Nanobody substitutions against a DUF86 domain-containing protein

The target was a DUF86 domain-containing protein from Cyanobacteriota.

Target sequence: MITDRDRQSLVDIINSITLAGEYLQHKSQADFEQDPILQDAIIRRIEIVGEAAARLSETARNEMQAVSWKQIIGMRNIMIHQYDRVDLQLVWDTVTQAFPRLIQSLQPYL

Starting nanobody binder, numbered sequentially along the chain: EVQLVESGGGLVQPGGSLTLSCAASGFTYRVLFSAWYRQAPGKKRELVAGIITGGATNYDDSVKGRFTISRDNAKNSVYLQMNSLRAEDTAVYYCARLLLLSPTEVRWVWGQGTLVTVSS

Folding the sequences together gives this model.
Amino acid sequence: MITDRDRQSLVDIINSITLAGEYLQHKSQADFEQDPILQDAIIRRIEIVGEAAARLSETARNEMQAVSWKQIIGMRNIMIHQYDRVDLQLVWDTVTQAFPRLIQSLQPYL
Amino acid sequence: EVQLVESGGGLVQPGGSLTLSCAASGFTYRVLFSAWYRQAPGKKRELVAGIITGGATNYDDSVKGRFTISRDNAKNSVYLQMNSLRAEDTAVYYCARLLLLSPTEVRWVWGQGTLVTVSS
């Protein structure tokens, strides 16, 4: 059962996804890879997505089985905890490919 | 107050092309996601293509390489270019938008649909 608190977490996820997309508007992958301020901004959006996903109840996550919530939560940890191993290709693919798919998969629950 | 109106549907031969348009009126809310869905007879409504505000897109595998979603913010419109049409593309096509109504509320808005028939 998806509660009102779960729905608020889903809105936070969608909002951060769209902000990340807006930050990359008109940017090439090369532009992103050469811009540490943009990189930090995108990584922060991904962190907020992971934090919001971690707040979802287990019931809500179980109802959304098509979404790999553990991977979304773990993505934040991979990107934040690796001192000299930020995978900029993974960050780019997350925003440009995984995020539109995540919004699609959330449609029935909104 | 918020309305989506599709146009551009019709009868077309296999291999042909159509452009669907979706015009929006009556709203000032931030648009988070715009999409085209379709529903063939006897089937569930399914996503065809979507675009987030920053421009990233998602396509159903059956239409990749043939269909292109685009938007024109100045005209408040979303388009679906459909090329190399096949009989299995026959469906009612709906445009939809996900709006941010407040910091804690989103809402889907749907158009009435436009029929596309691909038939020899």

All the complexes described here were modelled, and the binding outcomes are predictions drawn from them rather than measurements.

The first candidate carried R30Y in the binder's CDR1 loop. Relative to the starting design, this substitution made the predicted interaction with the target far weaker. R30 had formed a salt bridge with target E22 and a hydrogen bond to target N15, whereas the tyrosine version could not be placed reliably on the target. Tyrosine has no positive charge to offer a glutamate, which probably contributed to the loss. The starting design remained the running best.

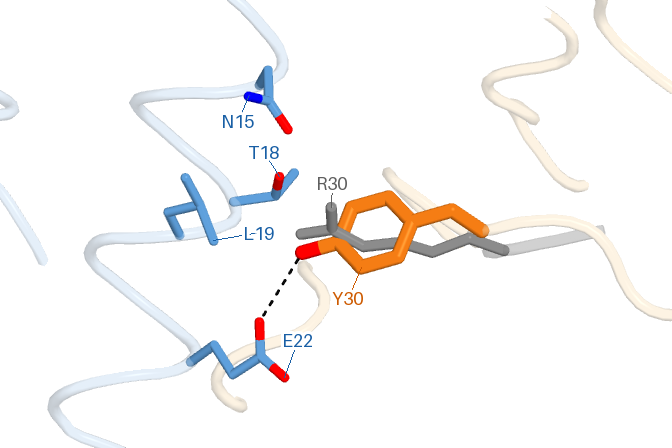
R30Y beside target N15, T18, L19 and E22, with the old side chain in gray, the new one in orange and target residues in blue. Only one of the repeated predictions is pictured each time, with dashes for its possible hydrogen bonds; the text goes by what most predictions agree on, which may be fewer bonds.

When the binder underwent R30G instead, its complex was predicted to form far less readily. Glycine left no side chain to reach target N15 or E22, and the binding arrangement was again uncertain. Since both a large and a minimal replacement fared badly, the missing arginine chemistry seemed a likelier cause than crowding.

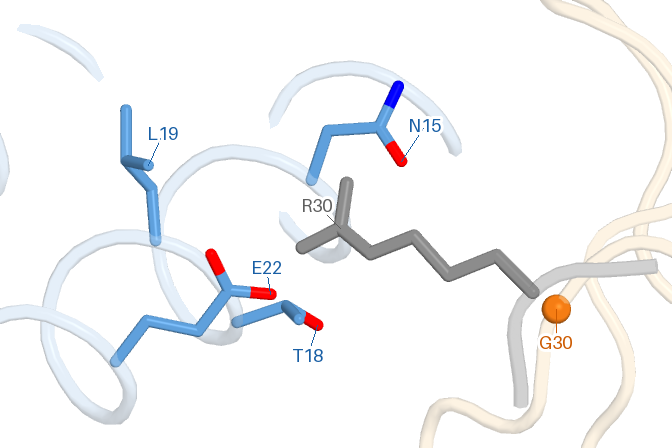
R30G with target N15, T18, L19 and E22.

With A56F introduced in CDR2, the binder's predicted affinity rose. Alanine had rested against target T96 and P100. Phenylalanine kept the T96 contact and, in place of P100, reached G21 and L24 on another target helix. The ring presumably helped by covering nonpolar surface across a gap that a methyl group could not span. This candidate became the running best.

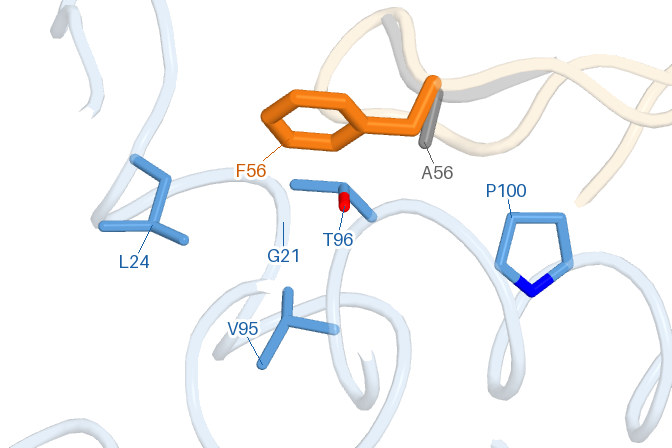
A56F among target G21, L24, V95, T96 and P100.

Relative to that running best, T53P in CDR2 made the modelled interaction stronger. Threonine had touched target E22, while proline lay against both E22 and T18, and binder R30 gained a hydrogen bond to T18. Proline restricts the backbone, so it may have steadied the loop as well as widened its contact with the helix. T53P was carried forward with A56F.

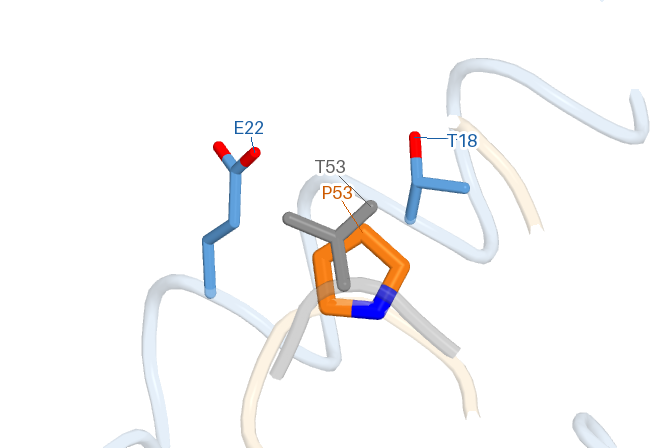
T53P next to target T18 and E22.

When the binder took on F33Y in CDR1, the complex was expected to form about as readily as before. Both rings leaned on target I103 and Q104, and tyrosine's extra hydroxyl found no hydrogen-bond partner on the target. With the contacts essentially unchanged, the running best kept F33.

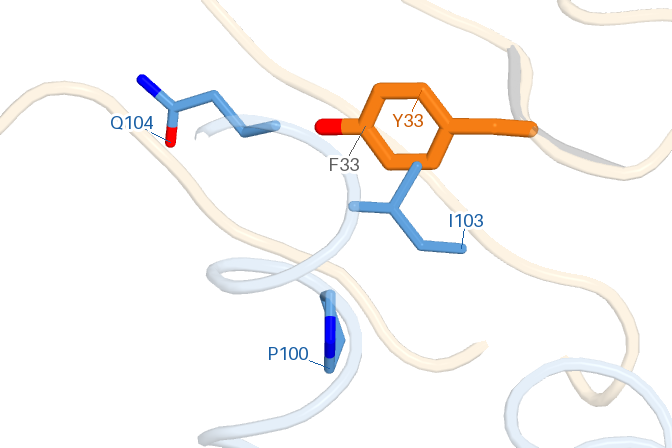
F33Y alongside target P100, I103 and Q104.

With I52Y placed in CDR2, the computed affinity fell sharply. Isoleucine had contacted target P100. Tyrosine pressed against target T18, G21, F99, P100 and I103 and hydrogen-bonded to the backbone of I17 and V95. Elsewhere, binder R30 gained a hydrogen bond to target N15, and binder N58 lost contact with target R101. These richer contacts did not explain the result. Possibly, wedging a large ring with a polar tip between the helices cost more in strain and lost hydration than it returned. I52 stayed.

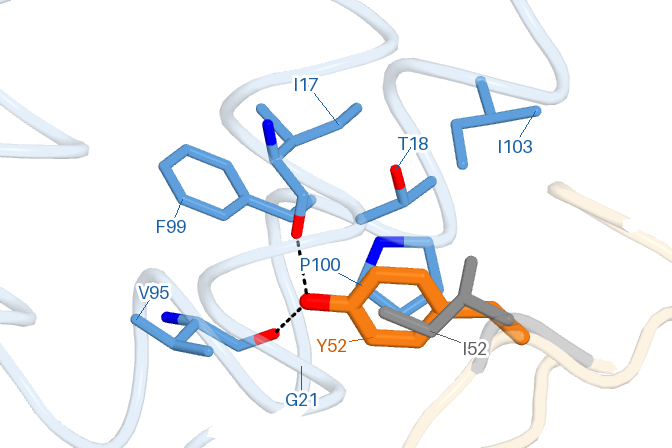
I52Y surrounded by target I17, T18, G21, V95, F99, P100 and I103.

Compared with the running best, L32Y in CDR1 made the predicted interaction neither stronger nor weaker. Tyrosine retained leucine's contacts with target I14 and T18 and added packing and a hydrogen bond at N15. Binder W110 also met target Q107, while binder T104 parted from target Q8. The gains and losses may have cancelled, and the substitution was not kept.

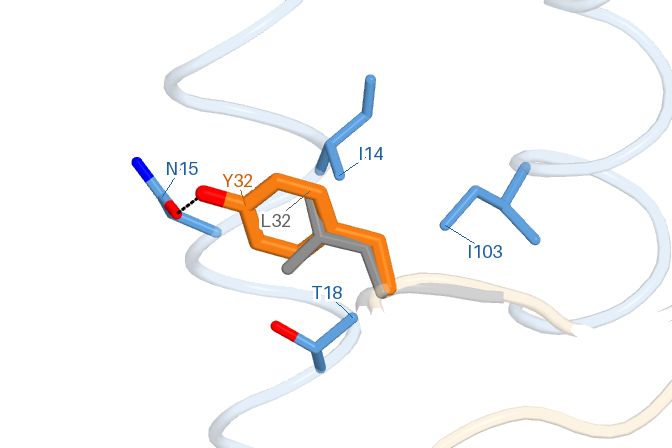
L32Y near target I14, N15, T18 and I103.

When the binder underwent F33N, its complex was predicted to form about as readily. Asparagine still touched target I103 and replaced the ring's packing against Q104 with a hydrogen bond. Binder Y37 gained a hydrogen bond to target Q104 and contact with Q107, while binder R30 lost its bond to target T18. Position 33 apparently did not require an aromatic ring, but the polar alternative offered no advantage and F33 remained.

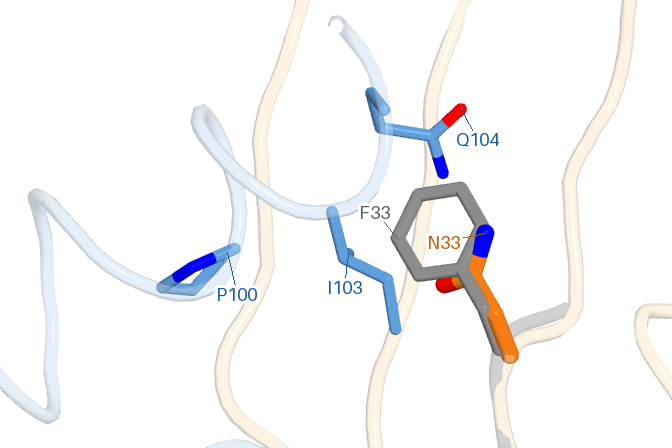
F33N with target P100, I103 and Q104.

With G54L introduced in CDR2, the predicted affinity dropped steeply. Glycine had only grazed target G21, E22 and Q25, and the leucine candidate gave no dependable model of the complex from which to read new contacts. Glycine fits tight spaces and permits backbone angles that other residues resist, and either property could have mattered here. The substitution was discarded.

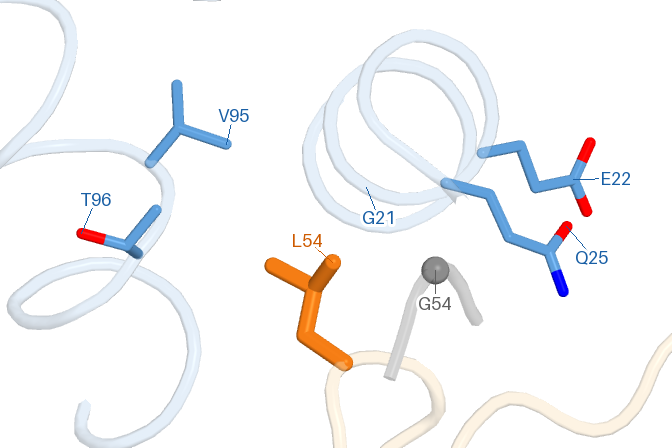
G54L near target G21, E22, Q25, V95 and T96.

Relative to the running best, L100Y in CDR3 left the modelled interaction about equally strong. Leucine had lain at the fringe of target V11 and N15, and tyrosine engaged them no more closely, although binder R30 picked up a hydrogen bond to N15. The larger side chain seemed to have room but little to do, so L100 was retained.

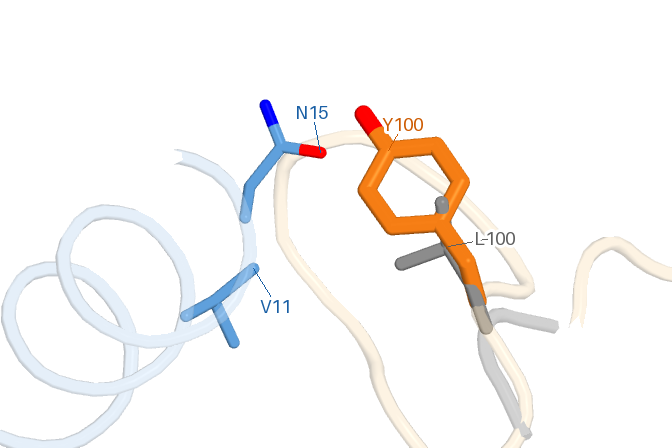
L100Y beside target V11 and N15.

When the binder received R30F, the complex was expected to form far less readily. In the running best, arginine held a salt bridge to target E22 and a hydrogen bond to T18. Phenylalanine merely lay against E22, and a new contact between binder Y37 and target Q107 did not compensate. A nonpolar ring is a poor partner for a carboxylate. Every replacement tried here had removed the positive charge, pointing to the salt bridge as the likely reason to keep R30.

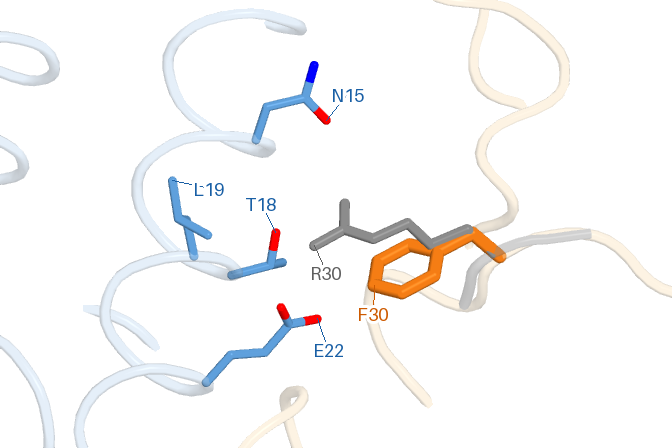
R30F alongside target N15, T18, L19 and E22.

With L98S introduced in CDR3, the computed affinity fell. Leucine had nestled against target I14 and L110, whereas serine made no consistent contact with the target. The short, polar side chain probably left those hydrophobic residues less well covered. The running best kept L98.

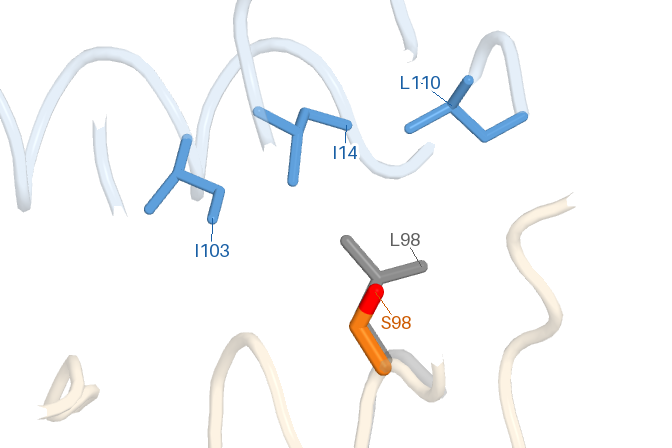
L98S facing target I14, I103 and L110.

Against the running best, T104N in CDR3 neither strengthened nor weakened the predicted interaction. Threonine had touched target Q8, and asparagine preserved that contact while adding a hydrogen bond to it. Amide groups also bond well to water, so pairing them may have brought little net benefit. The substitution was not carried forward.

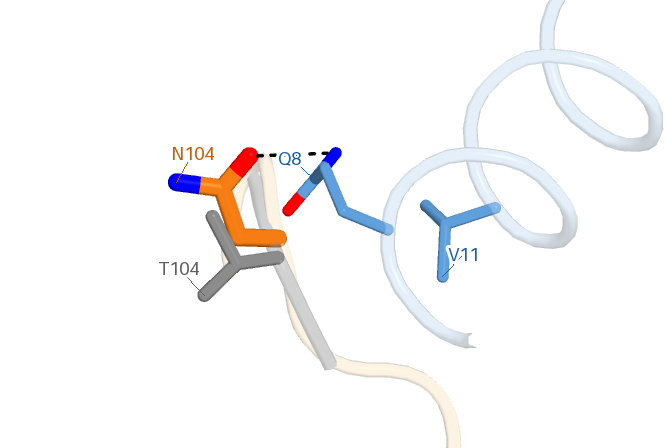
T104N next to target Q8 and V11.

When the binder underwent L32A in CDR1, its complex was predicted to form more readily. Leucine had sat against target I14 and T18, while alanine only brushed these and I103. The new contacts appeared elsewhere: binder P53 met target G21, and both the binder's G54 backbone and its framework residue R71 hydrogen-bonded to target Q25. Meanwhile, binder R30 lost its bond to target T18, and binder F56 left target G21. Since the bulky leucine and tyrosine had performed alike, a small residue may have let the binder settle differently, bringing CDR2 toward Q25. L32A joined A56F and T53P in the running best.

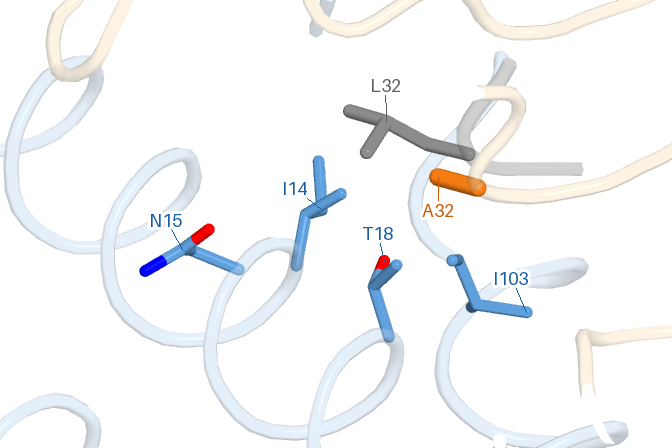
L32A with target I14, N15, T18 and I103.

With G54S added to this design, the predicted affinity declined. Glycine's backbone hydrogen bond to target Q25 gave way to a bond between the backbones of serine and target G21, with packing against G21 and L24. Binder A32, L100 and W110 gained contacts with target T18, N15 and Q107, respectively, while binder F33, P53 and F56 lost theirs with target Q104, T18 and L24. Taken with G54L, this suggested that even a small side chain disturbed the seating of the loop, and a larger one more so. G54 stayed.

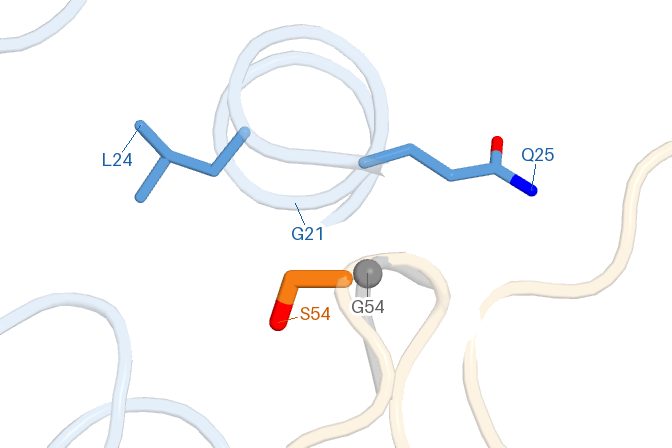
G54S beside target G21, L24 and Q25.

Relative to the running best, W108L in CDR3 made the computed interaction neither stronger nor weaker. Tryptophan had spanned target Q107 and L110, whereas leucine reached only Q107. Binder Y37 gained a hydrogen bond to that glutamine, which might have offset a small loss. The running best was unchanged.

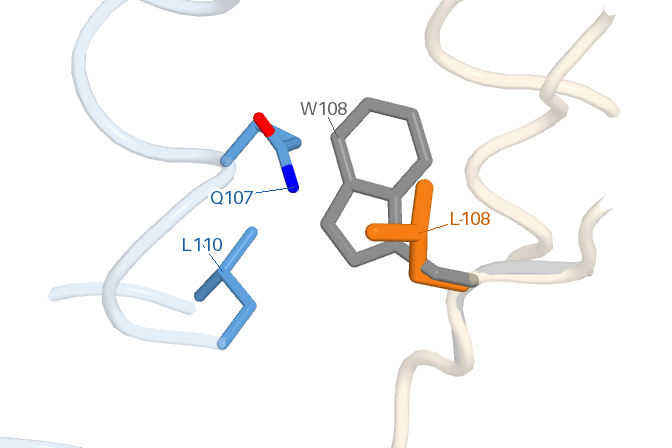
W108L near target Q107 and L110.

When the binder took on W108F, the modelled complex formed about as readily. Phenylalanine also kept target Q107 and gave up target L110, this time with no new bond elsewhere. The simpler reading of both candidates was therefore that tryptophan's extra reach contributed little. W108 remained in place.

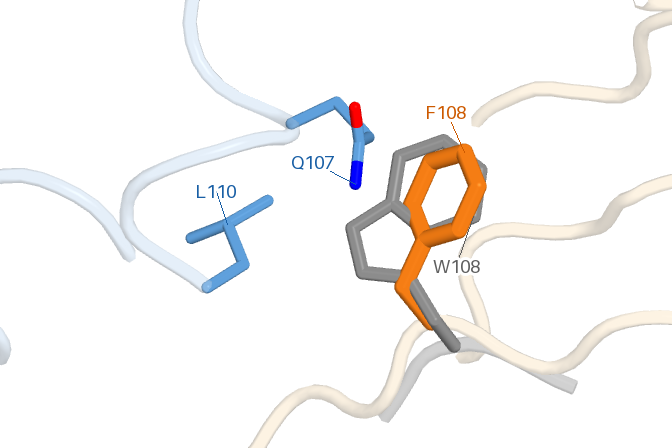
W108F with target Q107 and L110.

With T57V introduced in CDR2, the predicted affinity held steady. Threonine and the similarly shaped valine both only skimmed target T96 and P100, although binder W110 gained contact with target Q107. Exchanging a hydroxyl for a methyl group apparently mattered little at such a marginal position, and the substitution was not kept.

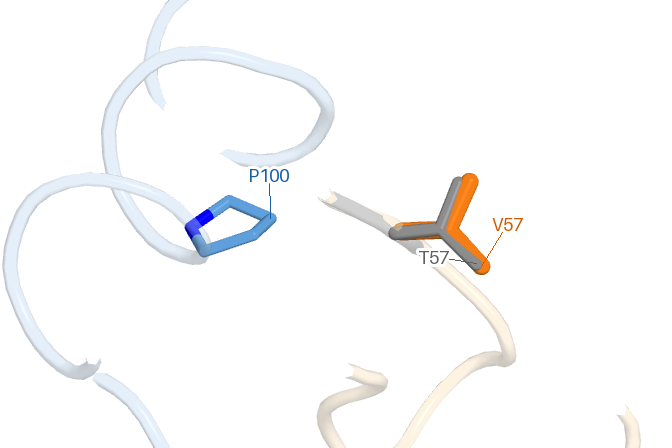
T57V next to target P100.

The best design overall combined L32A, T53P and A56F. It was predicted to bind far better than the starting nanobody, and its interface was modelled with confidence.

Final sequence: EVQLVESGGGLVQPGGSLTLSCAASGFTYRVAFSAWYRQAPGKKRELVAGIIPGGFTNYDDSVKGRFTISRDNAKNSVYLQMNSLRAEDTAVYYCARLLLLSPTEVRWVWGQGTLVTVSS

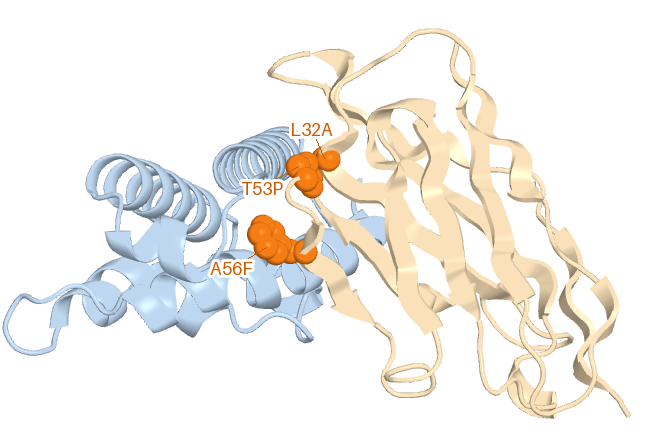
The whole final complex, with the target in pale blue, the binder in pale orange and the side chains changed by L32A, T53P and A56F as orange spheres.

On this largely helical target surface, the predictions favored a binder that combined a charged anchor with well-fitted nonpolar contacts. They called for arginine at binder position 30, opposite target E22, and a hydrophobic side chain such as leucine at 98, against target I14, I103 and L110. In CDR2 they preferred isoleucine at 52 against target I17 and P100, proline at 53 along target T18, G21 and E22, and phenylalanine at 56 over target L24, V95 and T96. Small residues mattered too: alanine at 32 and glycine at 54 went with an arrangement in which the binder's G54 backbone and R71 bonded to target Q25.

Binder positions 33, 57, 100, 104 and 108 tolerated the substitutions tried without benefiting from them, and extra hydrogen bonds alone were a poor guide to predicted affinity. The designs the predictions favored avoided removing the charge at 30, putting a bulky tyrosine at 52, adding a side chain at 54, or making 98 small and polar.